The target is homoserine dehydrogenase from a hydrothermal vent metagenome.

Target sequence: MAMVKTRFKVVVLGLGRVGSTFLLKLSQIENVGIDIVAAVEKDSTALGHSIAESSNIPVYTNPREIVKLGEAIDIIFDLTGSAETRKLLRADLARAGNQHTVLVTEVMAHFIWNLMDEVGGLPDFHHDTGY

Starting nanobody, numbered sequentially along the chain: QVQLVESGGGLVQAGGSLRLSCAASGRTSSINVTAWFRQAPGKEREFVAAVAGYDYTKYADSVKGRFTISRDNAKNTVFLQMNSLKPEDTAVYYCAAALLVGDLADEDDYDYWGQGTQVTVSS

Modelled complex:
């Protein structure tokens, strides 16, 4: 039987207050195979640069640079709030022939954020299956 | 939604040590940053130390090497170990917590505050 996918390589796009907090929350998840392989932030003075560097996560200033990583990226979390950036990135992924990488909009990132807050971590702990 | 309670303050001789505790209750899983600020009489409140995530810490220059902030994730408690205390460390120490990561040293980026605990360092 083929191996079940247990590791996900992700990118966080945008390191404002929300993006920096999301990066921090993802990095705290133990026992889930999440590898944050890059972050993207135009503003080199954003606090998120320092947070990413402390976790050995490379930070790019141009989102088009992550397209060069190809299908090694499973998920891009877009927290830029920029429809223009999202449109450009979708076009670049299509031009590169990338059919694998999923670009996740801000609403889905917030949904995942809320799940992380409610469970206090992810799924290797004993949980109450009643009720 | 979140309540913060400080403890561990008191009177101590110069050169001594104290350990402050900040216990959080309520919706504590939403807290992403915890910090200590202090206010001496007649002065503005100033940043002391903060911790974000596992171990991302920041310290005011005046306390580096003497103070250590740490977090007990199991107990929702953050500690400030204060060593080599000086009379200029005398202040009310406040615990603060933030939902979003911002400027760790900017008190305006913190959403919840404790009541404060007095630390007095005698010469």
């Amino acid at each position: 039987m083929a191996m079940v996918k247990t590791r996900f390589k992700v990118v966080v796009l945008g390191l404002g207050r929300v993006g920096s907090t999301f990066l921090l929350k993802l990095s705290q998840i133990e026992n889930v195979g999440i590898d944050i392989v890059a972050a993207v932030e135009k503003d080199s003075t954003a606090l998120g640069h320092s947070i990413a560097e402390s976790s050995n996560i490379p930070v790019y200033t141009n989102p088009r640079e992550i397209v060069k990583l190809g299908e090694a990226i499973d998920i891009i979390f877009d927290l830029t709030g920029s429809a223009e950036t999202r449109k450009l990135l979708r076009a670049d992924l299509a031009r590169a022939g990338n059919q694998h990488t999923v670009l996740v909009t801000e609403v889905m990132a917030h949904f995942i954020w809320n799940l992380m807050d409610e469970v206090g971590g992810l799924p290797d702990f004993h949980h109450d299956t009643g009720y | 939604q979140v309540q913060l309670v400080e403890s561990g303050g008191g009177l101590v001789q110069a050169g001594g040590s104290l350990r402050l505790s900040c216990a959080a209750s309520g919706r504590t899983s939403s807290i992403n940053v915890t910090a200590w600020f202090r206010q001496a009489p007649g002065k503005e409140r100033e940043f002391v130390a903060a911790v974000a995530g596992y171990d991302y810490t920041k310290y005011a220059d005046s306390v580096k090497g003497r103070f250590t902030i740490s977090r007990d994730n199991a107990k929702n408690t953050v500690f400030l170990q204060m060593n080599s205390l000086k009379p200029e460390d005398t202040a009310v120490y406040y615990c603060a917590a933030a939902l979003l990561v911002g400027d760790l040293a900017d008190e305006d980026d913190y959403d919840y505050w404790g009541q404060g605990t007095q630390v007095t360092v005698s010469s």

All structures and outcomes here were computed, with the effect of each change inferred from a predicted interface and never measured.

The first round changed leucine 104 to tryptophan in the binder's CDR3, and the modelled interface deteriorated. Leu104 had packed against the target's Leu47, a pairing of two aliphatic side chains, whereas the tryptophan found no lasting contact. The binder's Tyr56 also gave up the target's Ser50 for Leu24. The large, flat indole probably could not settle where the leucine had, and the starting design remained the running best.

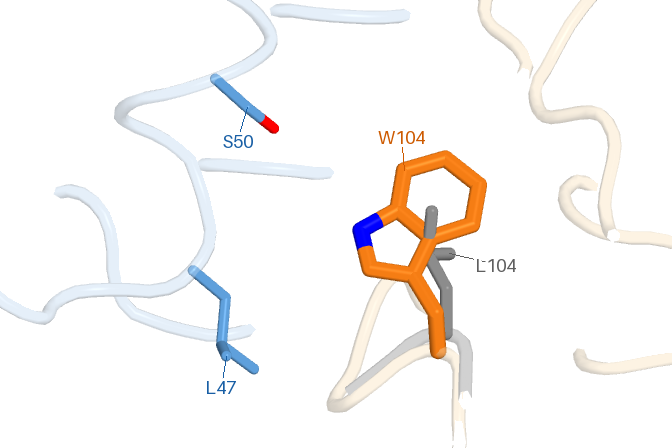
Leucine 104 to tryptophan beside the target's Leu47 and Ser50, with the old side chain in gray, the new one in orange and target residues in blue. Here and below, any dashes link polar atoms that lie close in one sampled model; the text goes by what most predictions agree on, which may be fewer bonds.

Round two changed tyrosine 56 to glutamine in CDR2, which was predicted to weaken binding greatly. The tyrosine had lain against Ser50, Ile51 and Ser54 on a target helix. With glutamine, the binder could no longer be placed on the target with confidence, so there were no reliable new contacts to compare. A flexible, polar side chain is presumably a poor substitute for a broad ring that covers Ile51 and its small neighbours.

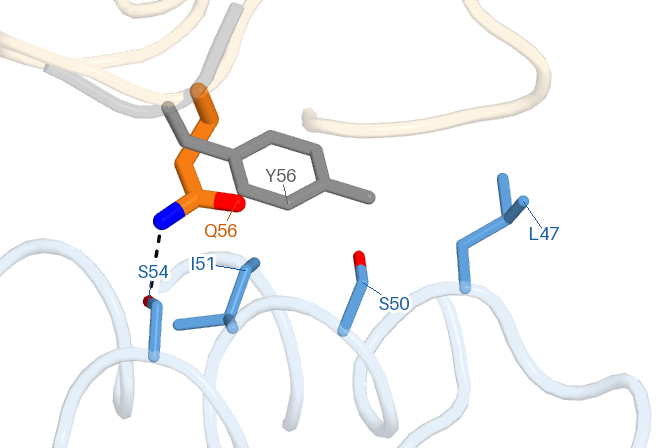
Tyrosine 56 to glutamine, with the target's Leu47, Ser50, Ile51 and Ser54.

In round three, serine 30 to aspartate in CDR1 came out behind in the prediction. The serine had only grazed the target's Asp117, and the aspartate put a second negative charge close to it. Repulsion is the likely cause: even a position that contributes little can do harm when it carries an unsuitable charge.

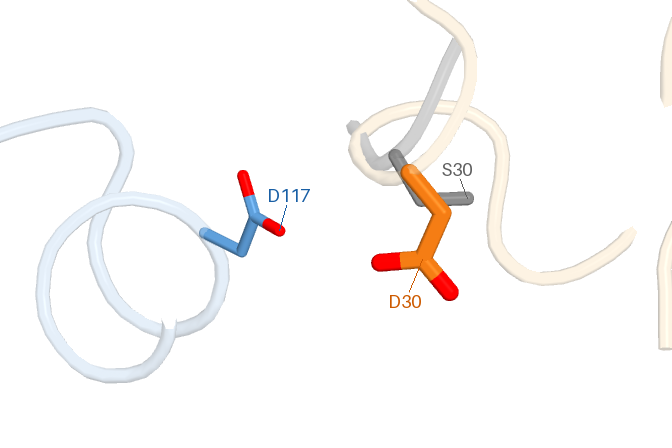
Serine 30 to aspartate, with the target's Asp117.

Round four changed leucine 104 to methionine, and the modelled interaction got weaker. Like tryptophan, methionine failed to hold the contact with the target's Leu47, and the binder's Tyr56 came away from the target's Ser54. Methionine is hydrophobic and close to leucine in size, so the result suggested that leucine's branched shape mattered as well.

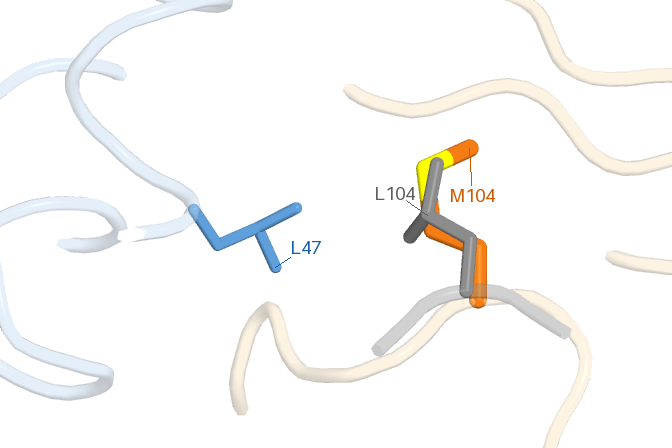
Leucine 104 to methionine, with the target's Leu47.

Serine 29 to aspartate, the CDR1 change of round five, was predicted to be harmful. Ser29 had made a hydrogen bond to the backbone of the target's Asp117, while the aspartate only brushed that residue. A carboxylate cannot donate a hydrogen bond as a hydroxyl can, and its charge was probably unwelcome near the target's Asp117 and Glu118.

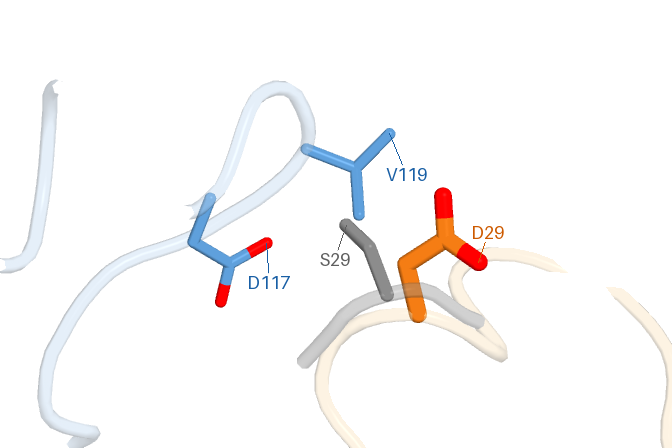
Serine 29 to aspartate, with the target's Asp117 and Val119.

Round six changed glycine 53 to alanine in CDR2, and the design fell behind the running best in the prediction. The glycine had been in marginal contact with the target's Leu24 and Gln28. The added methyl group packed against Leu24, but the binder's Ser29 lost its hydrogen bond to the target's Asp117, and its Tyr56 left the target's Ser50. Even this small addition may have nudged the surrounding loops out of place.

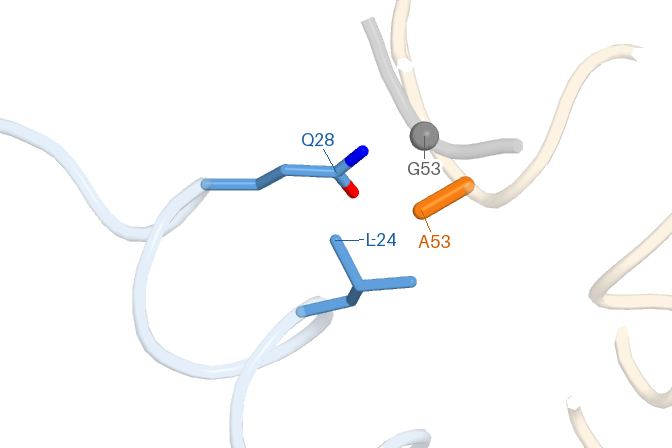
Glycine 53 to alanine, with the target's Leu24 and Gln28.

In round seven, glycine 53 to isoleucine was predicted to weaken binding. The isoleucine reached the target's Leu24, Lys25 and Gln28, and the binder's Tyr54 and Val101 also met Leu24. However, the binder's Tyr56 again lost the target's Ser50, and its Leu100 lost the target's Thr21. Together with the alanine result, this suggested that position 53 needed glycine's small size or backbone freedom. More contacts did not necessarily mean a better fit.

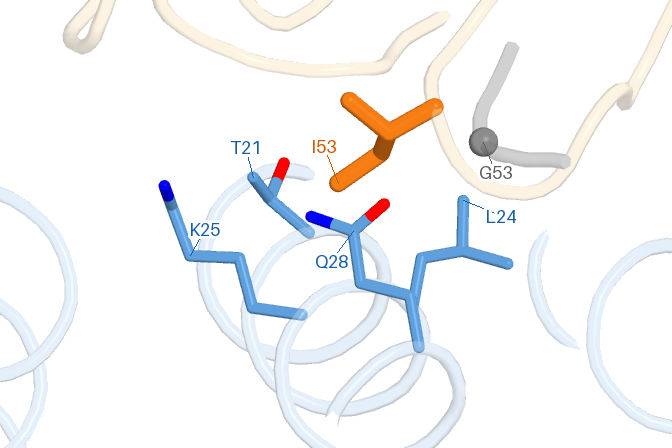
Glycine 53 to isoleucine, with the target's Thr21, Leu24, Lys25 and Gln28.

Round eight changed leucine 100 to glutamate in CDR3, and the modelled interface improved. The leucine had packed against the target's Arg17, Thr21 and Trp113, with a backbone hydrogen bond to Arg17. The glutamate kept only the packing on Trp113. Elsewhere, the binder's Ser29 gained a backbone hydrogen bond to the target's Lys25 and its Asn32 packed against that lysine, while its Tyr56 lost the target's Ser54.

These contacts did not clearly explain the gain. A negative charge near the target's positive Arg17 was a plausible advantage, although this model showed no salt bridge between them. The design with Glu100 became the running best.

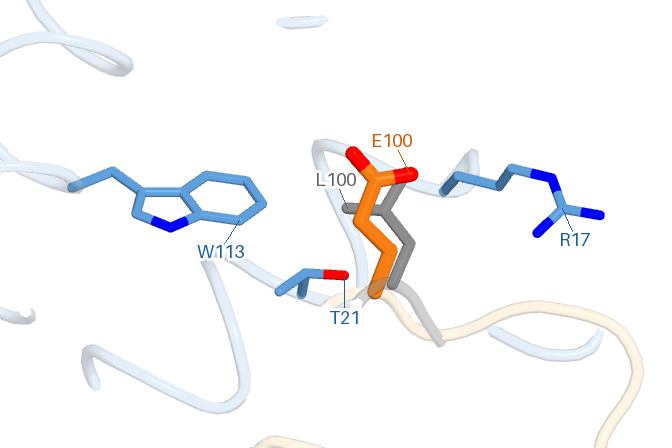
Leucine 100 to glutamate, with the target's Arg17, Thr21 and Trp113.

In round nine, aspartate 55 to leucine in CDR2 was predicted to be helpful. The aspartate had made no consistent contact, and the leucine only skimmed the target's Ser54 and Ser55, while the binder's Ser29 gained packing on the target's Gly120. So light a touch explained little. The benefit may have come from removing a charge that had no partner at the edge of the interface. Leu55 was carried forward with Glu100.

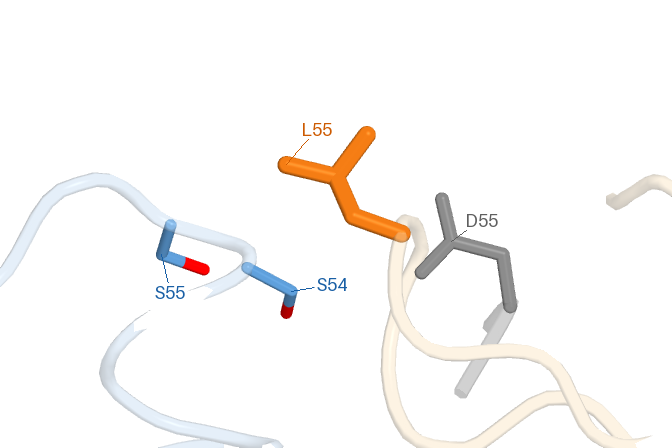
Aspartate 55 to leucine, with the target's Ser54 and Ser55.

Round ten changed asparagine 32 to tyrosine in CDR1, and the modelled interaction got much weaker. The asparagine had packed against the target's Thr21 and Lys25. The tyrosine kept both, extended to Leu24 and Gln28, and formed a hydrogen bond to Lys25. Yet the salt bridge from the binder's Arg27 to the target's Glu118 disappeared, as did the hydrogen bonds from the binder's Ser29 to the target's Lys25 and Asp117. The bulky ring seems to have made its contacts by displacing the rest of CDR1.

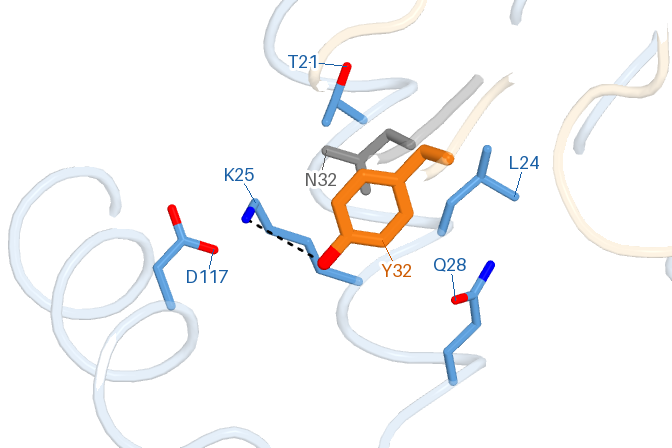
Asparagine 32 to tyrosine, with the target's Thr21, Leu24, Lys25, Gln28 and Asp117.

In round eleven, asparagine 32 to valine came out ahead in the prediction. The valine packed against the target's Thr21 and Leu24, where asparagine had met Thr21 and Lys25. The binder's Ile31 gained a backbone hydrogen bond to the target's Gln28, and the binder's Ala52 and Val101 both reached the target's Ile51, although Val101 lost its packing on the target's Thr21.

The binder's Ser29 lost the same hydrogen bonds as in round ten, so their loss alone was unlikely to explain the tyrosine's result. This time the salt bridge from the binder's Arg27 survived. A compact hydrophobic side chain apparently suited the target's Leu24 without crowding the loop, and Val32 joined the running best.

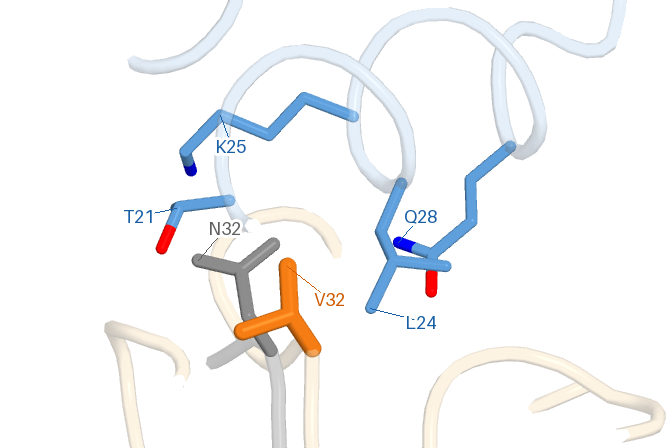
Asparagine 32 to valine, with the target's Thr21, Leu24, Lys25 and Gln28.

Round twelve changed isoleucine 31 to tyrosine in CDR1, which was predicted to be harmless but no help. The backbone hydrogen bond to the target's Gln28 faded to a glancing contact, while the binder's Ser30 gained a backbone hydrogen bond to the target's Lys25. The loss and gain may have cancelled, and the ring itself found little to engage. Ile31 stayed.

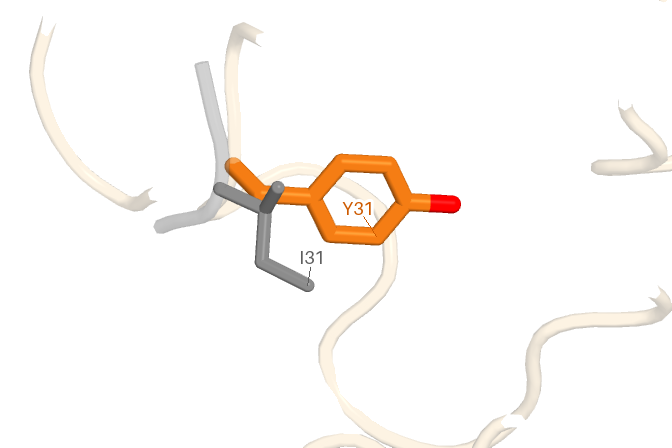
Isoleucine 31 to tyrosine, with no target residue close enough to be drawn.

With tyrosine 56 to methionine in round thirteen, the modelled interface deteriorated. In the running best, the tyrosine spanned the target's Leu47, Ser50, Ile51 and Ser54. Methionine retained only Ser50 and Ile51, and a new hydrogen bond from the binder's Ser30 to the target's Asp117 did not make up the difference. Set beside the glutamine result, this suggested that a hydrophobic chain could do part of the job, but that covering the whole patch took the breadth of the ring.

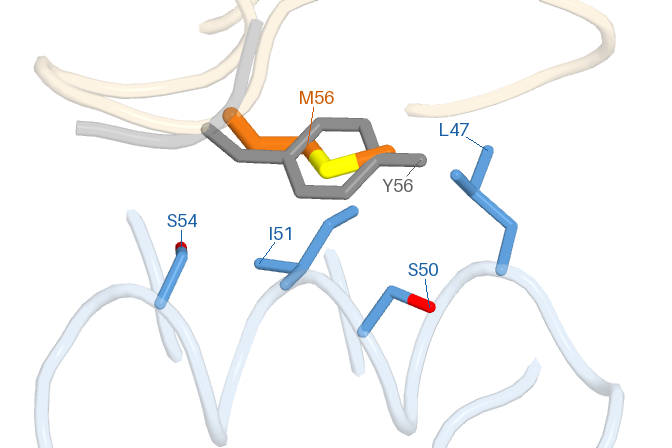
Tyrosine 56 to methionine, with the target's Leu47, Ser50, Ile51 and Ser54.

Round fourteen changed leucine 55 to asparagine, and predicted binding was essentially unchanged. Leu55 by then packed against the target's Ser54, and asparagine did the same, while the binder's Ser30 picked up hydrogen bonds to the target's Lys25 and Asp117. Asparagine resembles the original aspartate but is neutral, which supported the idea that round nine owed more to losing the charge than to adding a hydrophobic group. The running best kept Leu55.

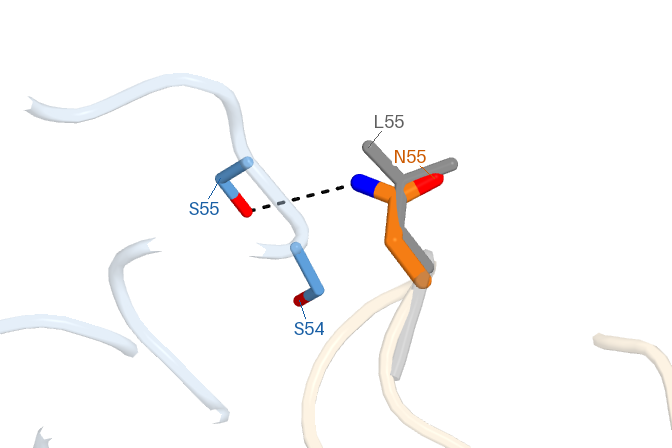
Leucine 55 to asparagine, with the target's Ser54 and Ser55.

In round fifteen, leucine 104 to tyrosine was predicted to be harmful. The tyrosine lost the target's Leu47 and made only faint contact with Ile51, and the binder's Tyr56 lost Leu47 too. The binder's Glu100, which in the running best had come to pack against the target's Arg17 and form a salt bridge with it, lost both interactions. As with tryptophan and methionine, giving up the fit against Leu47 appeared to unsettle other parts of the interface.

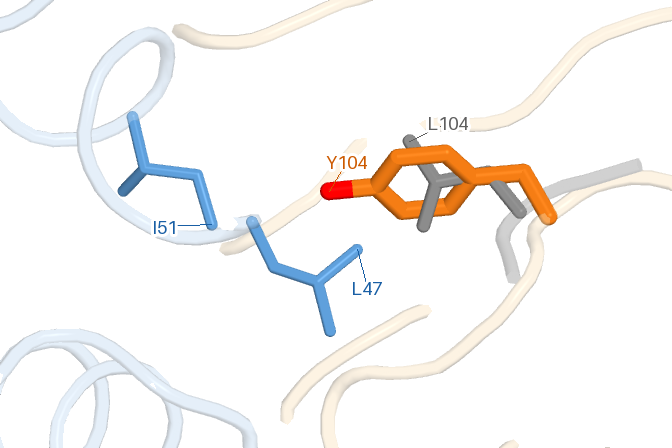
Leucine 104 to tyrosine, with the target's Leu47 and Ile51.

Round sixteen changed leucine 99 to phenylalanine in CDR3, and the design came out level in the prediction. The leucine had lightly touched the target's Thr21 and Lys25. Phenylalanine added an equally weak contact with Trp113, and the binder's Ser30 gained a hydrogen bond to the target's Asp117. The position seemed to have room for a ring but little to offer it, and Leu99 was retained.

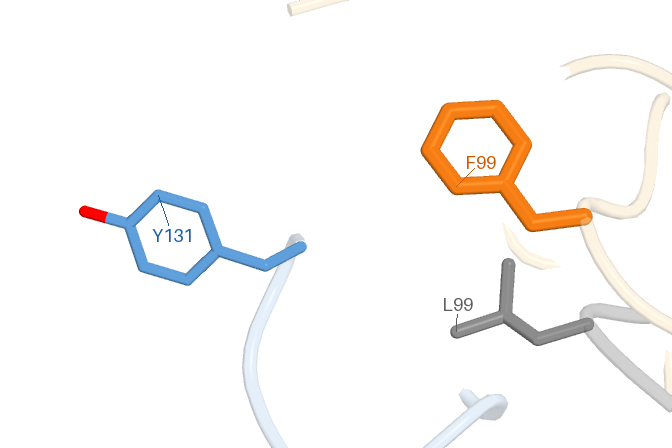
Leucine 99 to phenylalanine, with the target's Tyr131.

The best design overall was that of round eleven, combining leucine 100 to glutamate, aspartate 55 to leucine and asparagine 32 to valine. It came out far ahead of the starting design in the prediction, and its interface was modelled with confidence.

Final sequence: QVQLVESGGGLVQAGGSLRLSCAASGRTSSIVVTAWFRQAPGKEREFVAAVAGYLYTKYADSVKGRFTISRDNAKNTVFLQMNSLKPEDTAVYYCAAALEVGDLADEDDYDYWGQGTQVTVSS

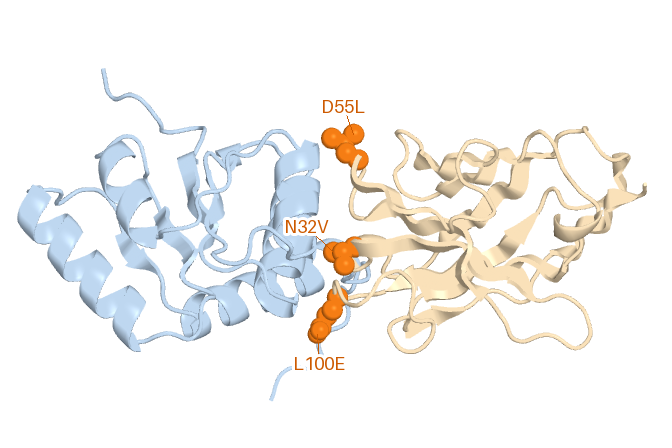
The whole final complex, with the target in pale blue, the binder in pale orange and the side chains that differ from the start as orange spheres.

Against this target, the predictions favored close-fitting side chains on the helical surface, with complementary charges around them. The target's patch from Leu47 to Ser54 was best served by a broad aromatic ring at binder position 56 and leucine at 104, with the binder's Ala52 and Val101 also resting on the target's Ile51. The target's Thr21 and Leu24 suited a small hydrophobic residue at binder position 32. Glycine was preferred at binder position 53, and an uncharged residue, polar or not, at 55.

Among the charges, glutamate was favored at binder position 100, where it paired with the target's Arg17 in the final model. That model also joined the binder's Asp109 to the target's Arg17, its Arg27 to the target's Glu118, and its framework Lys75 to the target's Glu30, though none of these binder residues was varied.

The predictions argued against negative charge at binder positions 29 and 30 near the target's Asp117, a bulky ring at 32, added side chains at 53, and the replacements tried for Tyr56 and Leu104, while larger rings at 31 and 99 gained nothing. They tended to favor a snug fit that preserved the neighbouring interactions over a side chain that simply touched more of the target.